Editing a minibinder against SH3 domain-binding glutamic acid-rich-like protein

The target is SH3 domain-binding glutamic acid-rich-like protein.

Target sequence: MSGKITVYISNLASNIETRKHQMRIQDVLSGSQFDFDVVDVSASKDKLAKMRDIVGDAKALAPQIAHGDVYCGNYEAFEEAVECKSLNEFLKNSA

Starting binder sequence: NIIMLYIRQIIERYLLVKRSVDNQDDILLDFFIKDYRDTYYKYKKIVKEKGGKASLFEQKNAIESKIVLQFLLKAKAEREKARQ

Predicted structure:
């Protein structure tokens, strides 16, 4: 396990569905055993660039989840992992 | 009053984005443009397809994203003009 779980969000996200997805991810992780950080990509170009480099997509939008520099997935993948009780695997949280 | 709440939310969103764009580079400006364009076209399509049956929330989101997008596009055009 290297680095920390990071949830990349945009506080200035344009629509309510995106903001609800960002809140859902944070709520689930807050209720879990996982320690995580939240990074707002609308705050600086460096944070936005870091998210996009991890995702491997220069057009990527928030939210995205990473573990250190390892891309975990977007909201859809996160929610599927929660529903399938495979969140630990999704977060790449292995010793 | 839901209508007044929505009007306040639109104004607040506009002012937050405007404040964030000032002194921001073109990368963040392009990021906001893509985000708000995608949202505007989504809700514009919903409102067009539903007509009078579109919810106040759907109508609010179309209006909000249009206002913000128009500001962002104007800001981008002004920056490009200033560089010529």
């Amino acid at each position: 396990m290297s680095g920390k779980i990071t949830v990349y969000i945009s506080n200035l996200a344009s629509n309510i569905e995106t903001r609800k997805h960002q809140m859902r991810i944070q709520d689930v992780l807050s209720g879990s055993q996982f320690d995580f950080d939240v990074v707002d990509v609308s705050a600086s170009k460096d944070k936005l660039a870091k998210m996009r480099d991890i995702v491997g997509d220069a057009k990527a939008l928030a939210p995205q989840i990473a573990h250190g520099d390892v891309y975990c997935g977007n909201y859809e993948a996160f929610e599927e992992a929660v529903e399938c009780k495979s969140l630990n695997e999704f977060l790449k949280n292995s010793a | 009053n839901i209508i007044m709440l929505y009007i306040r939310q639109i104004i607040e969103r506009y002012l937050l984005v405007k404040r964030s764009v000032d002194n921001q580079d073109d990368i963040l400006l392009d990021f906001f443009i893509k985000d708000y364009r995608d949202t505007y076209y989504k809700y514009k399509k919903i409102v067009k397809e539903k007509g009078g049956k579109a919810s106040l929330f759907e109508q609010k989101n179309a209006i909000e994203s249009k206002i913000v997008l128009q500001f962002l596009l104007k800001a981008k055009a002004e920056r490009e003009k200033a560089r010529q």

Every structure here, and every rise or fall in binding, is a computational prediction that no measurement has confirmed.

1. What does R13→H + N23→Q + F31→H do to the starting binder? Prediction: The variant is expected to be a much stronger binder and becomes the working design. The pose shifts. On helix 1, H13 gives up arginine's hydrogen bond to the target's N11 backbone, but also removes a positive charge near target R19. The longer Q23 reaches target A43 and S44 and hydrogen-bonds to the K45 backbone. On helix 2, H31 keeps only target L61 from the patch that F31 covered. Less repulsion and better reach may both help, though neither is isolated.

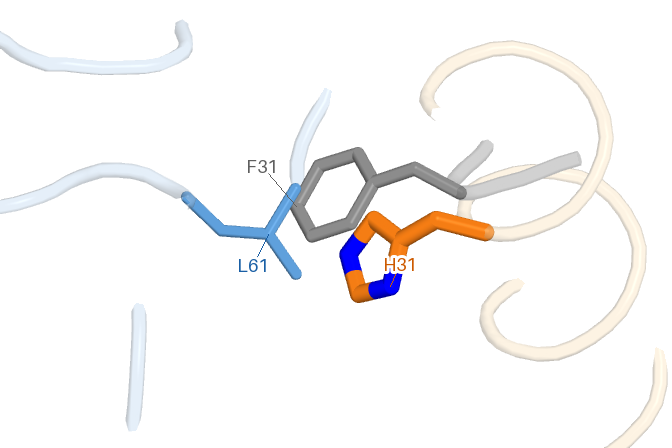
F31→H beside target L61, with the old binder laid onto the new pose, the old side chain gray, the new one orange and the target blue. Only one of the repeated predictions is pictured each time, with dashes for its possible hydrogen bonds; the text follows the consensus of the predictions, so the two can differ.

2. How does Y36→H, on helix 2, fare? Prediction: It is predicted to diminish binding greatly and is dropped. Y36 lies against target L12 and S14 and hydrogen-bonds to the L12 backbone. The shorter histidine may struggle to span that gap here, but the variant has no reliable pose to confirm this.

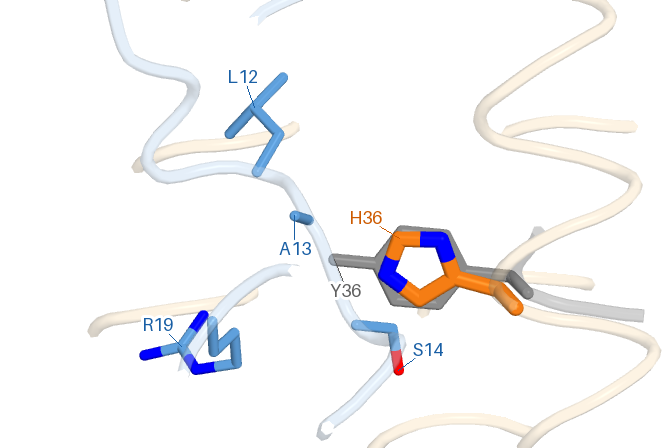
The site of Y36→H, with target L12, A13, S14 and R19.

3. What about the combination Y36→H + Y41→R + S65→A? Prediction: It scores far below the working design, which stays. H36 still touches target S14 but loses the hydrogen bond and packing with L12. Binder positions 41 and 65, on helices 2 and 3, make no lasting target contact before or after, so the loss at position 36 is the likeliest cause.

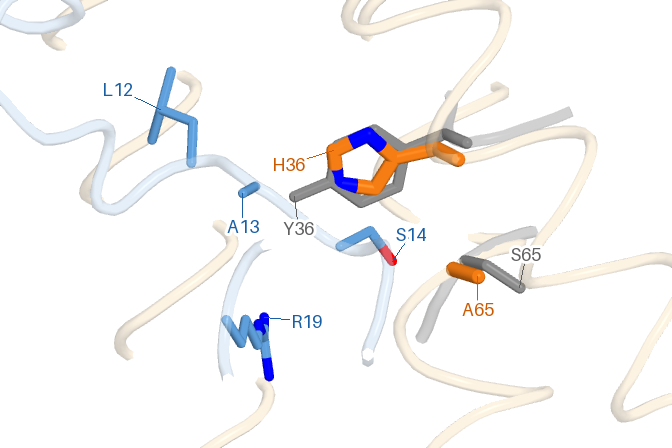
Y36→H and S65→A, shown with target L12, A13, S14 and R19.

4. What happens with L16→W on helix 1? Prediction: The variant is predicted to bind much more weakly and is set aside. Binder L16 makes a hydrophobic contact with target L12. With tryptophan the binder cannot be placed confidently, perhaps because the bulky ring does not fit there.

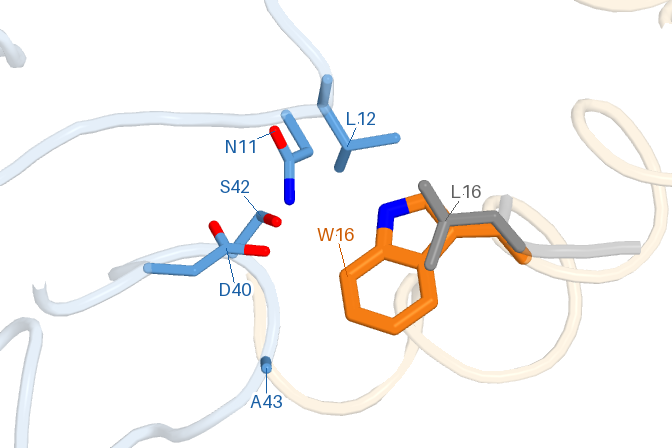
The site of L16→W, with target N11, L12, D40, S42 and A43.

5. Does Q24→M, in the loop after helix 1, alter binding? Prediction: It scores about level with the working design and is not kept. Q24 only grazes target L12, S42 and K45, and methionine only grazes L12. So marginal a position appears to accept either a polar or a nonpolar side chain.

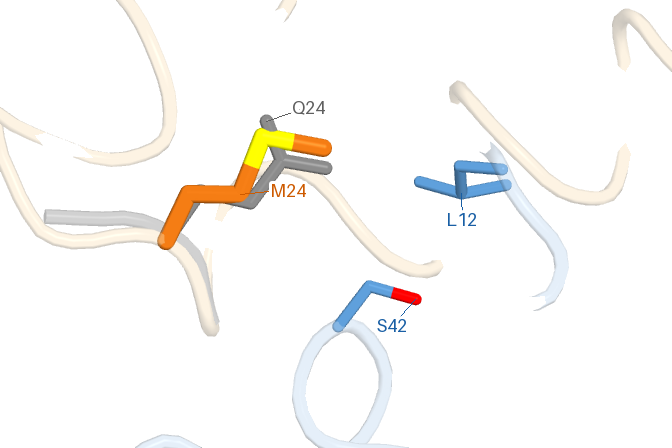
Q24→M, shown with target L12 and S42.

6. How does S20→V + Y36→H + Y43→F compare? Prediction: It is expected to be a much weaker binder, and the working design stands. Before the edits, binder S20 brushes target L12, S42 and A43, binder Y43 brushes target I16, and binder Y36 hydrogen-bonds to the target's L12 backbone. No dependable pose emerges afterward. The result resembles that of Y36→H alone, so it says little about the other edits.

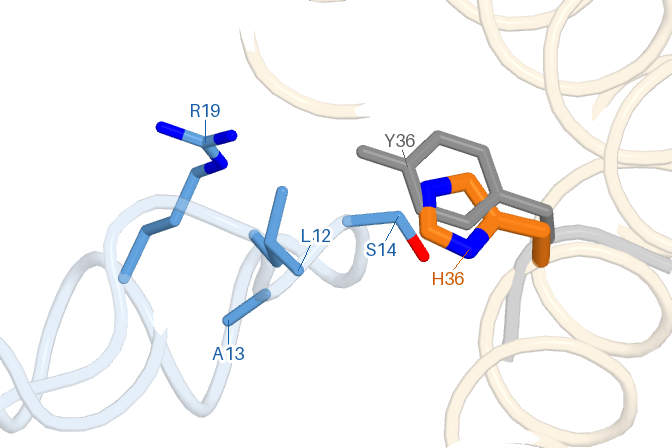
The Y36→H position and target L12, A13, S14 and R19.

7. What follows from L28→G on helix 2? Prediction: The edit is predicted to diminish binding sharply and is discarded. L28 rests against target S42 and L48, and the variant's pose is uncertain. Glycine removes the side chain and tends to destabilize helices, and either effect could matter.

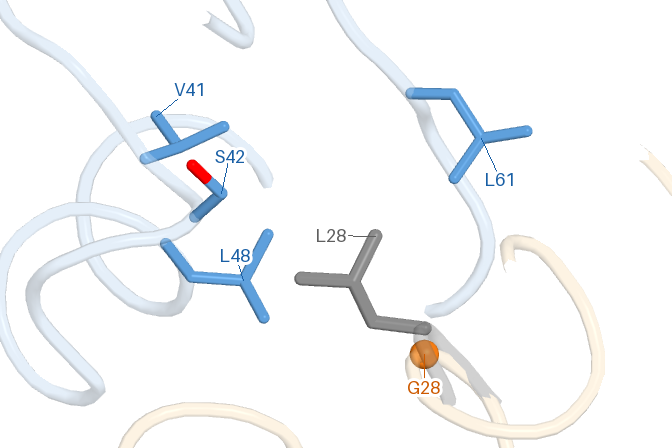
L28→G, with the variant laid onto the earlier pose beside target V41, S42, L48 and L61.

8. Where does V17→A + Q24→M + Y36→H land? Prediction: It scores far above the working design and replaces it. This time H36 keeps tyrosine's hydrogen bond to the target's L12 backbone and its packing against L12 and S14. On helix 1, A17 only skims target L12, where valine packed, and M24 remains peripheral. Binder L16 gains contact with target N11 and S42, and binder S20 hydrogen-bonds to the S42 backbone, while binder D25 loses a salt bridge to target R52 and binder L28 loses its packing. Since Q24→M alone is neutral and Y36→H alone unfavorable, the smaller A17 may let the binder settle in a way that suits histidine, although V17→A is not tested by itself.

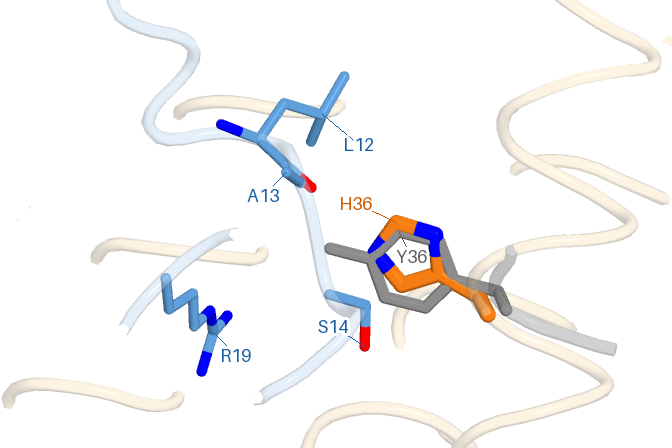
Y36→H among target L12, A13, S14 and R19.

9. What is the effect of R19→M + S20→L + Y43→W? Prediction: The variant is predicted to bind far more weakly and is not adopted. L20 still touches target A43 but has no hydroxyl to bond with the S42 backbone. On helix 2, W43 loses the contact that tyrosine now makes with target I16. Binder R19 hardly reached the target, so the other two edits are the more plausible causes.

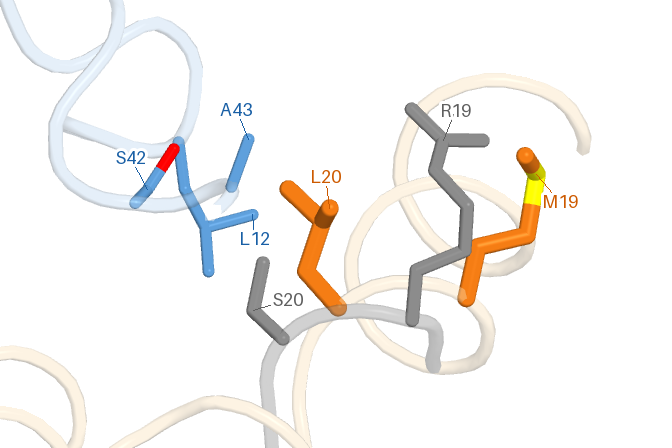
S20→L and R19→M on the binder, with target L12, S42 and A43.

10. How does F32→W, on helix 2, turn out? Prediction: It is predicted to bind more tightly and becomes the working design. Phenylalanine touches only target L12, whereas tryptophan spreads across S10, L12 and A13. Binder H13 also gains contact with target S14. The larger ring probably helps by covering more of this target loop.

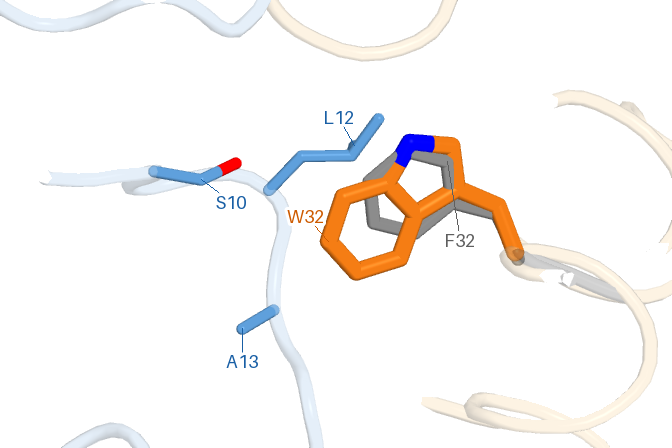
F32→W beside target S10, L12 and A13.

11. What does L16→R do on helix 1? Prediction: The variant is expected to be a far weaker binder, so leucine stays. Arginine hydrogen-bonds to the target's N11 backbone but gives up packing against N11, L12 and S42. New contacts form elsewhere, yet binder H13 and S20 lose their bonds to the backbone of target L12 and S42. Together with L16→W, this suggests a site suited to a medium-sized hydrophobic residue.

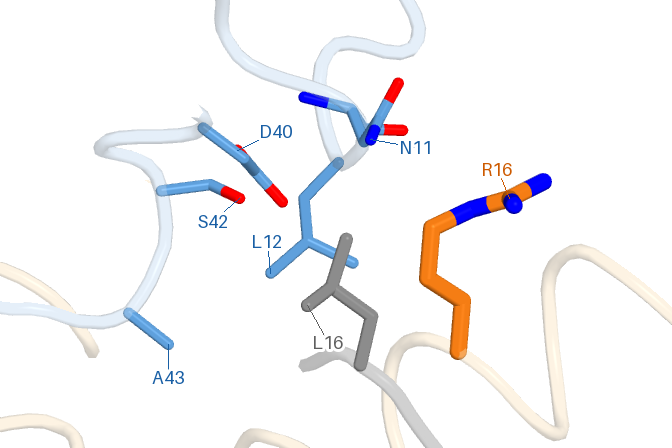
L16→R, with target N11, L12, D40, S42 and A43.

12. And R19→E + L28→I + D35→T? Prediction: It scores far below the working design and is dropped. Binder R19 and L28 are only at the fringe of the interface, but D35 on helix 2 hydrogen-bonds to target S14 and to the backbone of S14 and N15. Threonine probably cannot reproduce the carboxylate's network, though this remains unproven without a trustworthy pose or separate edits.

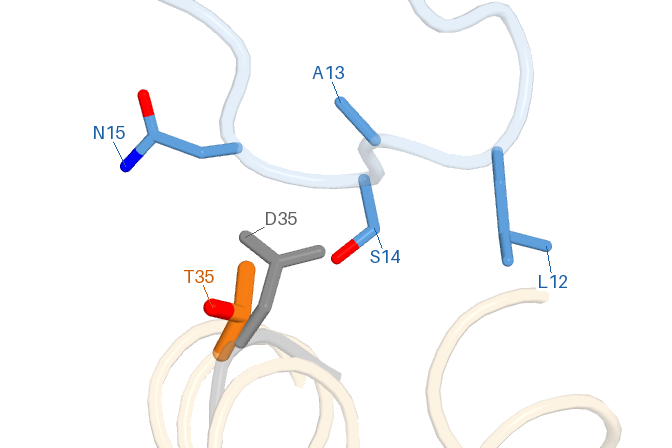
D35→T, with the variant laid onto the earlier pose beside target S14 and N15.

13. What comes of L16→H + S20→T + H31→L? Prediction: These edits are predicted to diminish binding greatly, and none is kept. H16 holds target N11 and L12 but loses S42. T20 misses the bond to the target's S42 backbone despite having a hydroxyl, and L31 loses contact with target L61. Binder Q23 also lets go of target S44 and K45. The grip on that target loop seems to loosen, but no single edit can be blamed.

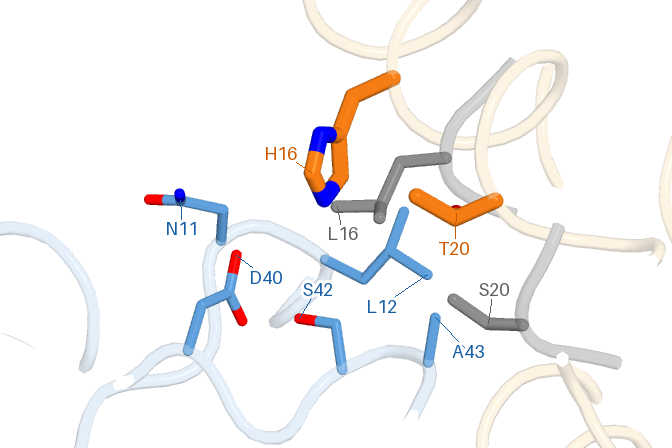
L16→H and S20→T, with target N11, L12, D40, S42 and A43.

14. How does H13→R + S20→T + Q23→N, all on helix 1, compare? Prediction: It is predicted to bind much more weakly, leaving the working design in place. R13 hydrogen-bonds to the backbone of target N11, L12 and A13, but brings positive charge back near target R19. T20 again lacks serine's bond, and the shorter N23 bonds to the backbone of target A43 instead of K45. Arginine's extra hydrogen bonds apparently do not offset the other changes.

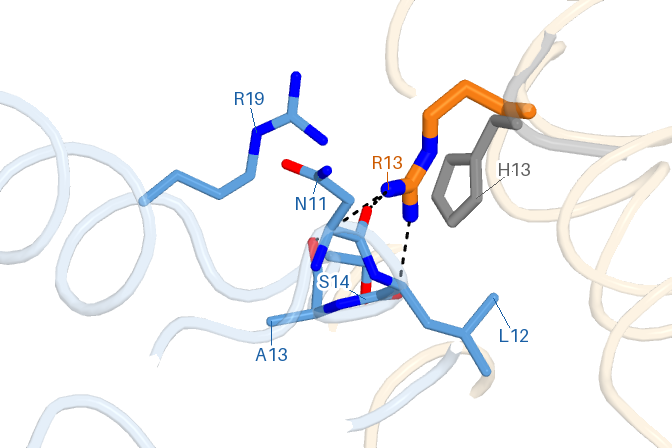
H13→R, with target N11, L12, A13, S14 and R19.

15. What if the edits are H13→R + Q23→N + W32→F? Prediction: The variant scores far below the working design and is set aside. R13 again sits near target R19, N23 again bonds to the target's A43 backbone, and F32 loses contact with target S10. Variant 10 suggests that removing tryptophan accounts for some of the loss. The other two edits may add to it, but their effects cannot be separated.

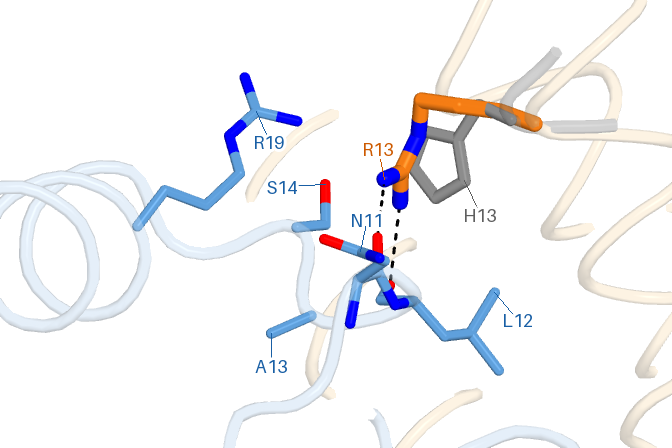
H13→R in this variant, beside target N11, L12, A13, S14 and R19.

16. What does A17→L + M24→R + T39→N bring? Prediction: The variant is expected to be a much weaker binder and is not carried forward. Binder A17 and M24 lie at the edge of target L12, while T39 on helix 2 touches and hydrogen-bonds to target S14. Leucine might crowd the interface, or asparagine might disturb that bond, but the pose is too uncertain for contacts to explain the result.

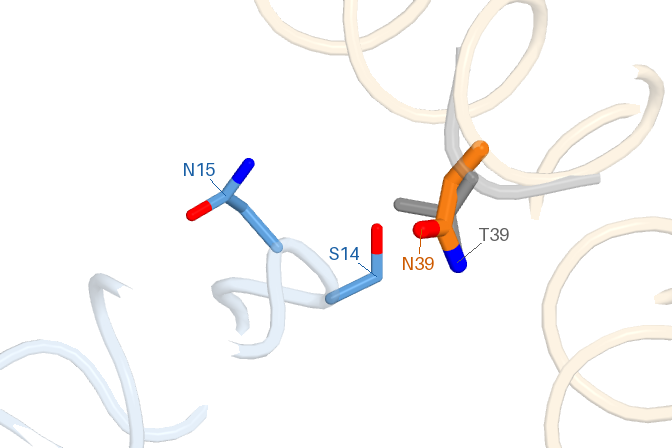
T39→N, with the variant laid onto the earlier pose beside target S14 and N15.

The best design overall is variant 10, which carries R13→H + V17→A + N23→Q + Q24→M + F31→H + F32→W + Y36→H. It is predicted to bind far more tightly than the starting binder, and its interface is modelled with confidence.

Final binder sequence: NIIMLYIRQIIEHYLLAKRSVDQMDDILLDHWIKDHRDTYYKYKKIVKEKGGKASLFEQKNAIESKIVLQFLLKAKAEREKARQ

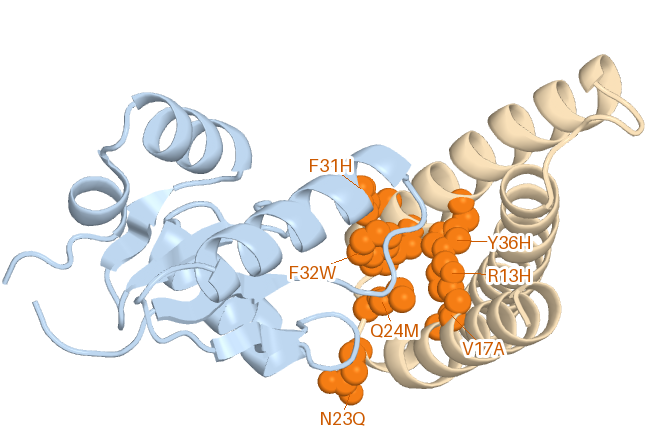
The whole final complex, with the target pale blue, the binder pale orange and the side chains that differ from the start as orange spheres.

What does this target want from a binder? The predictions favor close packing and hydrogen bonds to the exposed backbone of two target stretches, S10 to N15 and S42 to K45. Around target L12, they favor a medium-sized hydrophobic residue at binder position 16, a broad tryptophan ring at 32, and histidines at 13 and 36 that bond to the backbone. H36 is favored only in the company of the small A17 and of M24. Binder D35 and T39 supply short polar groups for target S14, with D35 also reaching N15. On the second stretch, the predictions favor a small serine at binder position 20 and the reach of glutamine at 23. Binder H31 and Y43 add ring contacts with target L61 and I16.

The predictions disfavor tryptophan or arginine at binder position 16, glycine at 28, and histidine at 36 introduced alone. On the less certain evidence of combined edits, they also disfavor a positive charge at 13 near target R19, larger residues at 20, a shorter amide at 23, and replacing D35 or T39.